# Fitting a minibinder to a MobA-like NTP transferase domain

The surface covered by this binder consisted of an N-terminal stretch, a neighbouring helix end and loop, and one face of another helix. It belonged to a MobA-like NTP transferase domain-containing protein from an Elusimicrobiota bacterium. Nothing was measured here: the structures and outcomes were all computed predictions.

Target: MEAFEPPQVYLLAAGQGRRAGGPKAWRDCDGQPLLRRQLDFLCGFIAGERIAVSIQPDWLRRCQALDGRVQWVGVDPQAPALAAVLALARALPLDHWTYLIHVDMRVWQPEVYGLLAKRALPGTEAVVPVQGGRRGHPVLLSPRLKGVLSLLDPGRDRLDSWLRARDVAVVDVPFPCIHDNWNF

Starting binder: DEYEKEFEELFKAFVKSTGPDQNWYMYMMIFELEVNPEFKKFLKKQQKKYKDNKELQKQLKAIFKKQ

Folding the sequences together gives this model.
Amino acid sequence: MEAFEPPQVYLLAAGQGRRAGGPKAWRDCDGQPLLRRQLDFLCGFIAGERIAVSIQPDWLRRCQALDGRVQWVGVDPQAPALAAVLALARALPLDHWTYLIHVDMRVWQPEVYGLLAKRALPGTEAVVPVQGGRRGHPVLLSPRLKGVLSLLDPGRDRLDSWLRARDVAVVDVPFPCIHDNWNF
Amino acid sequence: DEYEKEFEELFKAFVKSTGPDQNWYMYMMIFELEVNPEFKKFLKKQQKKYKDNKELQKQLKAIFKKQ
Repeated sequence: MEAFEPPQVYLLAAGQGRRAGGPKAWRDCDGQPLLRRQLDFLCGFIAGERIAVSIQPDWLRRCQALDGRVQWVGVDPQAPALAAVLALARALPLDHWTYLIHVDMRVWQPEVYGLLAKRALPGTEAVVPVQGGRRGHPVLLSPRLKGVLSLLDPGRDRLDSWLRARDVAVVDVPFPCIHDNWNF
Repeated sequence: DEYEKEFEELFKAFVKSTGPDQNWYMYMMIFELEVNPEFKKFLKKQQKKYKDNKELQKQLKAIFKKQ
């Protein structure tokens, strides 16, 4: 088998953040928007052209000015997560292994991404990290899921239930950050 | 044996890659150096084999320093 090809990212950033008093994507993170911090981290090892980000439609101009390389995808902020993932997959097809992560998940340890990539074997549908007996983030999705994903209906299907039903490989990691959300 | 084929494929992908995608392969090589002593031996062989390639030597030195 050839070397593991450069992966893609689906980054979910369109959330309203009702409990957080507004969208988390624009919350200050050490002098920068949280969204910028996430992109800076990911672009350290993944080409920006391989990153698709779901955002609220009225942010499009601001986001394009922020970074011209990534694929910005407008989604209804009240739509379920699965609808956002389907929109991302239409814009950047699931042709390669793809990390799925929310903007508020502060998994800023590069080693997690490498460990998941090492476990991404041809027969595997998804890979998730485990720490302290608990699964975390990101989820690494196989391109073999492209067809089944395209058939999902966000009015009837739920992302978390669908992922749970996949043939998921787990990877033990020593990093608690896989559980770290920007929220209580 | 099986590991050496995997190492060779990663190294070839790195050498062939350009632009931002090369950062992924450089990252994976740094990661592999951290977790696999056999990869260190493999890369030292590549350093010797390609000693006349100045750019590759510079890149390999940088990768070893980031370990």

The 67-residue binder made contact mainly through helix 2. Its Trp24 lay against the target's Pro6, Pro7, Phe45 and Ala117 and hydrogen-bonded to the Phe4 backbone. Each step below was compared with the reference, meaning the best design up to that point. All swaps were in the binder.

## Lys118 and the centre of the site

Step 1, E32K, scored below the reference. Binder Glu32, on helix 2, had formed a salt bridge with target Lys118, whereas the lysine found no steady partner. The bridge from binder Glu6 to Lys118 disappeared too. Placing a positive charge beside the target's lysine was the likely problem.

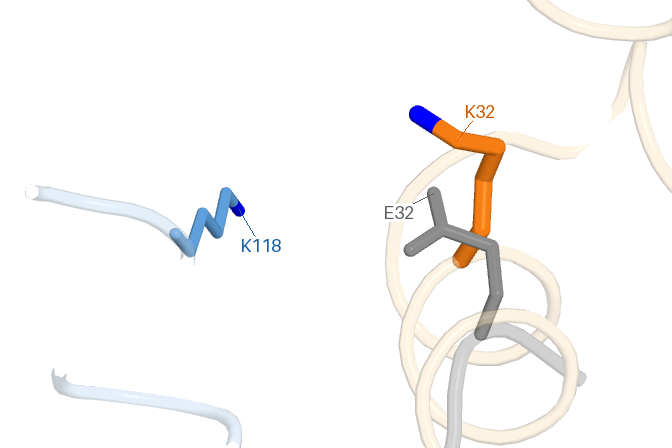
E32K beside target Lys118, with the old side chain in gray, the new one in orange and target residues in blue. Dashes in these pictures mark polar contacts in a single prediction; only those that persist from model to model count as bonds in the text.

Step 2 combined L10E and E32G and fell far below the reference. The complex could no longer be predicted with confidence. Leu10, on helix 1, had made no steady target contact, so a charge there may have disturbed the binder's own core. Glycine at 32 removed the acid facing Lys118 and may have loosened the helix. Either swap could have been responsible.

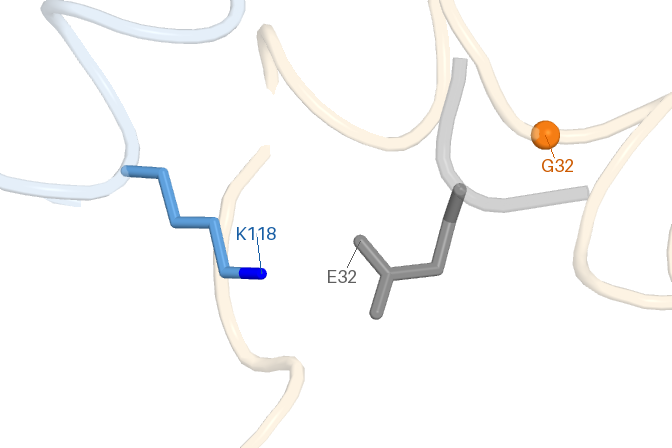
E32G shown with target Lys118.

W24I, E32K and E34N, together in step 3, scored far below the reference, again without a reliable binding pose. Isoleucine lacked both the broad ring and the hydrogen-bond donor of Trp24, while asparagine removed the charge clash between binder Glu34 and target Glu111. Losing the tryptophan was a plausible cause, but E32K had already hurt on its own.

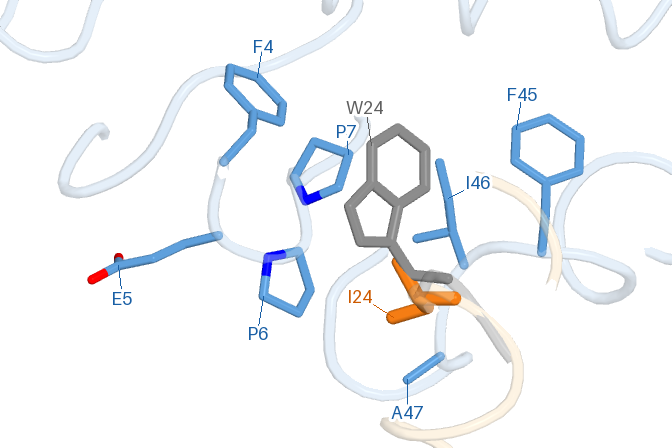
W24I laid onto the earlier design's pose, among target Phe4, Pro6, Pro7 and Phe45.

## The target's N-terminus and Glu111

In step 4, E9A with E34K scored above the reference, and both were carried forward. Glu9 on helix 1 had only grazed target Met1. The smaller alanine settled against Met1, Glu2 and Ala3, and binder Glu6 also reached Met1. On helix 2, Lys34 turned the like-charge pairing with target Glu111 into a salt bridge. Closer packing and better charge matching could each have helped.

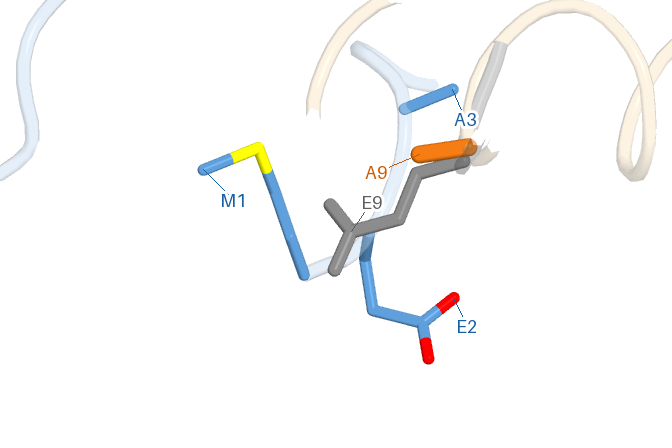
E9A next to target Met1, Glu2 and Ala3.

Step 5 brought E6R, L10I and M28L, and came out about level with the reference, which was retained. Arg6 kept the contact with target Met1 but put a like charge near Lys118, where there had been a salt bridge. Ile10 brushed Ala3 as leucine had, and Leu28 shifted its light contact from Gly114 and Lys118 to Phe4. Binder Phe31 and Glu32 also lost their hold on Lys118. The contacts did not explain why these losses cost so little.

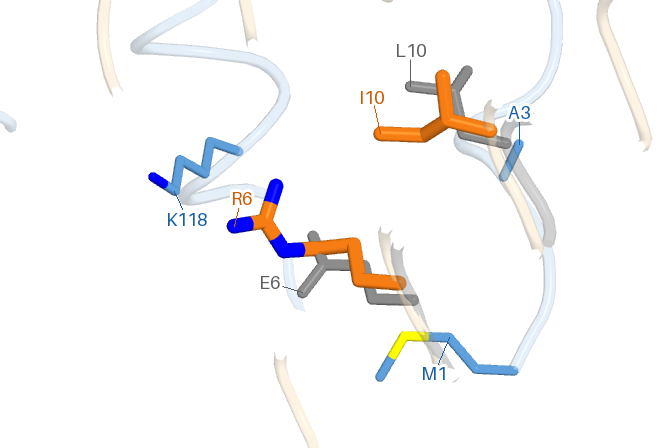
E6R and L10I with target Met1, Ala3 and Lys118.

M28L alone, in step 6, scored below the reference. The leucine, midway along helix 2, rested on target Phe4 instead of skimming Gly114 and Lys118. Meanwhile binder Glu6 lost Met1 and Ala9 lost Glu2. The branched side chain may have shifted the fit along the N-terminal stretch, although the previous step showed that it could be tolerated alongside other swaps.

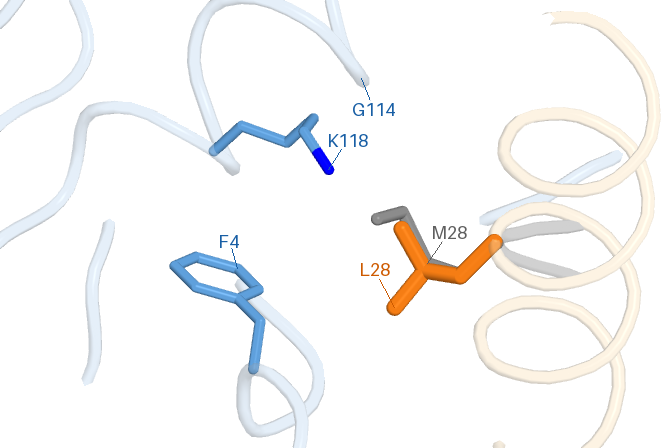
M28L with target Phe4, Gly114 and Lys118.

## Helix 2, from Ala47 to Gly114

Step 7 paired P20K with D21M at the start of helix 2 and landed below the reference. Lys20 still touched target Ala47 but brought a positive charge close to Arg69. Met21 spread over Pro6, Ala47, Glu49 and Arg50, giving up the salt bridge that aspartate had made with Arg50. Together, the swaps may have made this end too positive for a patch bearing arginines.

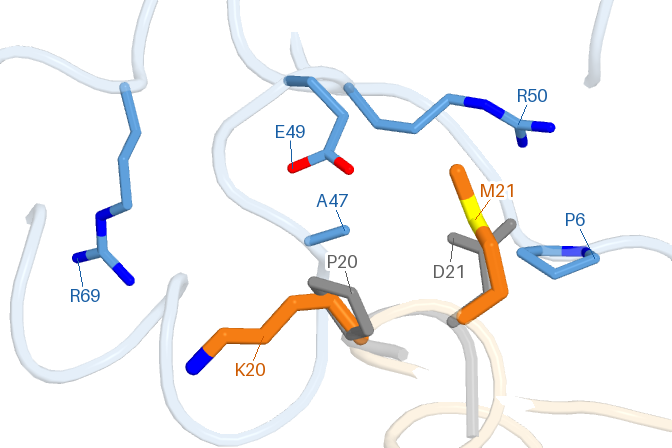
P20K and D21M near target Ala47, Glu49, Arg50 and Arg69.

P20L, F31V and K40A lifted step 8 above the reference, and all three were kept. Leu20 preserved the Ala47 contact without adding charge. Phe31 had spanned target Glu111, Gly114, Leu115 and Lys118, while valine sat on Gly114 alone. Binder Tyr27 now reached Tyr113, and Met28 packed against Gly114 and Ala117, suggesting that less bulk let the helices draw closer. Position 40, on helix 3, had no steady target contact before or after. No swap could be credited separately.

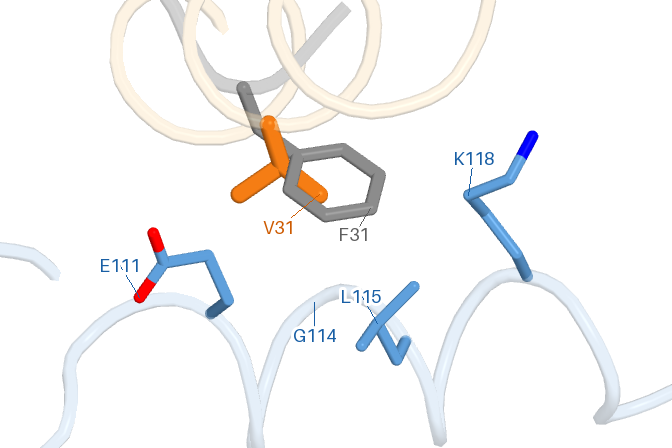
F31V facing target Glu111, Gly114, Leu115 and Lys118.

With N23Y and M28S, step 9 dropped far below the reference. Asn23 had lightly touched target Gly44 and Phe45, and the larger tyrosine leaned on Ala47 instead. Serine lost Met28's packing against Gly114 and Ala117, and binder Tyr27 came away from Tyr113 and Gly114. Added bulk at one position and a gap at the other may have unseated the helix.

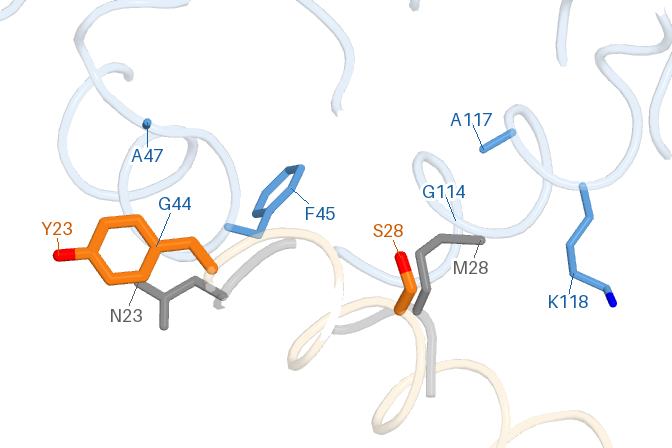
N23Y and M28S with target Gly44, Phe45, Ala47, Gly114 and Ala117.

## The target helix from Pro110 to Lys118

Step 10, V35Q, scored below the reference. Valine, near the end of helix 2, had just skimmed target Leu115 and Lys118. Glutamine packed against the first and hydrogen-bonded to the second. Binder Tyr25 gained a hydrogen bond to the Phe4 backbone, and Val31 reached Glu111. However, binder Tyr27 lost its Tyr113 contact and its hydrogen bonds to the Pro110 and Gly114 backbone. The longer side chain may have changed how the whole helix lay.

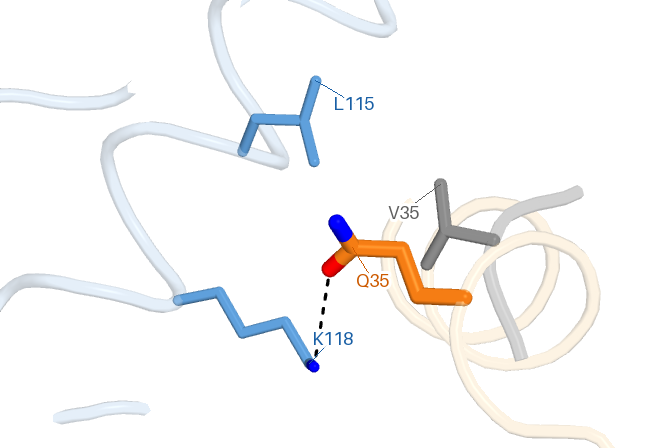
V35Q beside target Leu115 and Lys118.

Step 11 made the swaps F7W, V15A and V35E and finished far below the reference. Glu35 lay on target Leu115 without bridging to Lys118. Binder Asn23, Trp24 and Val31 picked up contacts, but Tyr27 lost the same ones as with glutamine, again suggesting that a long polar residue at 35 shifted the helix. Positions 7 and 15 on helix 1 made no steady target contact in either form, so those swaps may have added to the drop through the binder's own packing.

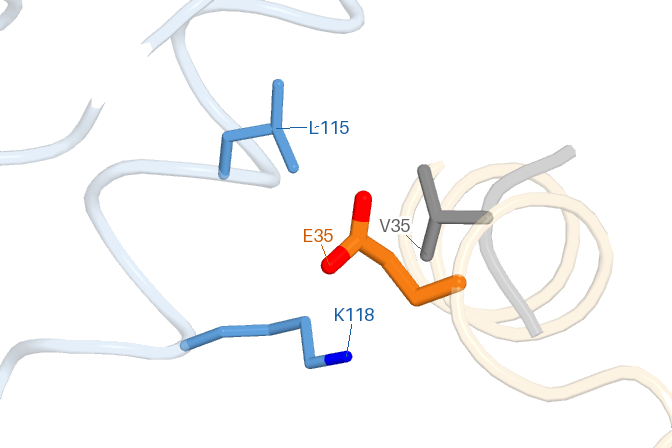
V35E beside target Leu115 and Lys118.

Y27I, in step 12, scored above the reference and was adopted. Isoleucine kept the tyrosine's packing on target Phe45 and Pro110 while giving up Tyr113, Gly114 and the backbone hydrogen bonds. Binder Leu20 now lay against Gly44 and Phe45, and Asn23 hydrogen-bonded to the Gly44 backbone. The compact side chain probably let the start of helix 2 sit closer. Tyr27's hydrogen bonds were thus dispensable, and their loss in earlier steps may have been only a symptom of a poorer fit.

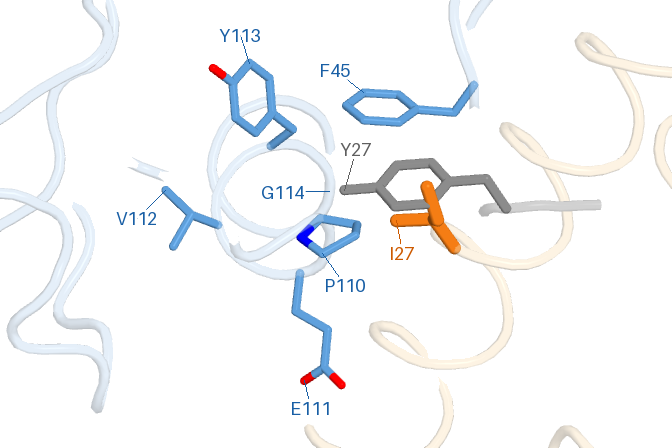
Y27I with target Phe45, Pro110, Tyr113 and Gly114.

## The rim and outer surface

Step 13, E55A, scored about the same as the reference and was not kept. Neither glutamate nor alanine at this helix 4 position made steady contact with the target, consistent with the lack of effect.

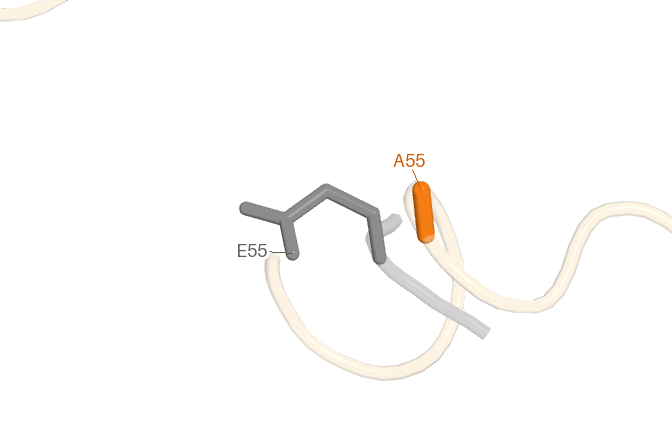
E55A, with no target residue close enough to be drawn.

D21E left step 14 roughly even with the reference, so aspartate stayed. Glutamate kept the charge and the contact with target Pro6 but missed the Arg50 salt bridge. Binder Leu20 also lost Phe45, and Trp24 lost Tyr99. The bridge therefore seemed inessential, and its loss alone was unlikely to explain step 7.

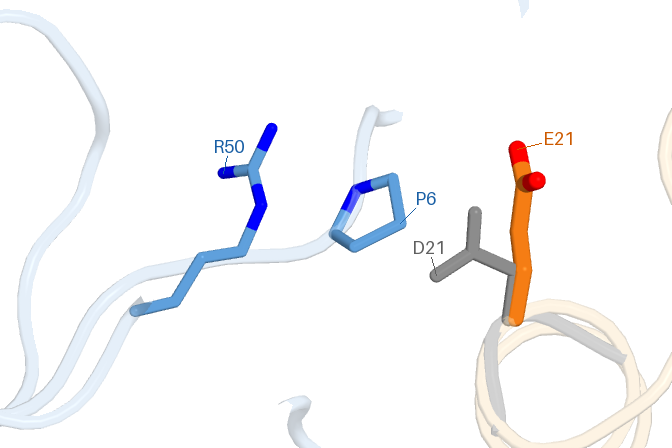
D21E with target Pro6 and Arg50.

In step 15, E6R on its own roughly matched the reference and was not carried forward. Glu6 no longer bridged to target Lys118 in this design, and arginine lay against Met1 just as glutamate had. Charge appeared to matter little here.

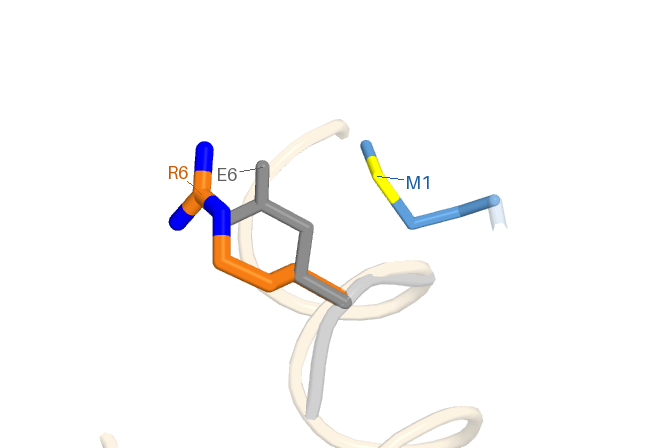
E6R against target Met1.

## What this surface favored

The best design came from step 12 and carried E9A, P20L, Y27I, F31V, E34K and K40A. It scored far above the starting binder, with a confidently predicted interface.

Final binder: DEYEKEFEALFKAFVKSTGLDQNWYMIMMIVELKVNPEFAKFLKKQQKKYKDNKELQKQLKAIFKKQ

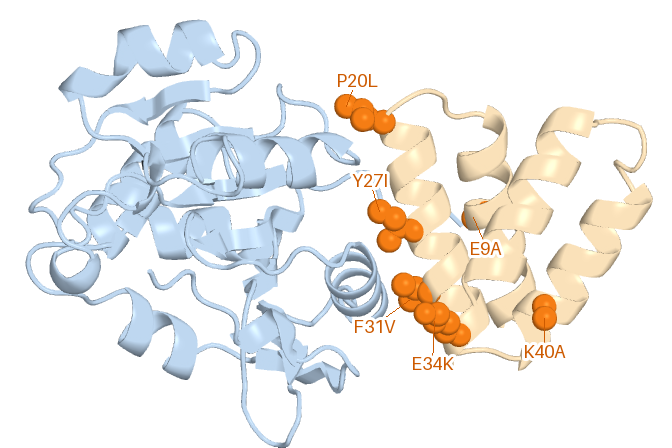
The final complex, with the target pale blue, the binder pale orange and side chains that differ from the start as orange spheres.

The predictions favored a closely seated helix 2 centred on binder Trp24, whose ring lay among target Phe4, Pro6, Pro7, Phe45, Tyr99, Tyr113 and Ala117. Around it, they favored moderate-sized nonpolar side chains: Leu20 by Phe45 and Ala47, Ile27 on Phe45 and Pro110, and Met28 and Val31 over Gly114. Binder Asn23 and Tyr25 supplied hydrogen bonds to the target backbone, and a small Ala9 suited its N-terminus. Of these choices, only Ile27 and Met28 had support from single swaps.

For charge, the predictions favored an acid at binder position 32 facing target Lys118 and a lysine at 34 facing Glu111. Position 21 accepted either acid, while 6 and 55 tolerated the swaps tried. The clearest things to avoid were lysine at 32, glutamine at 35 and a lone swap to leucine at 28. Combined swaps also cast doubt on replacing Trp24, charging position 10, putting lysine at 20, enlarging 23 and shrinking 28 to serine. Throughout, the seating of the whole helix appeared to matter more than any extra contact made by one side chain.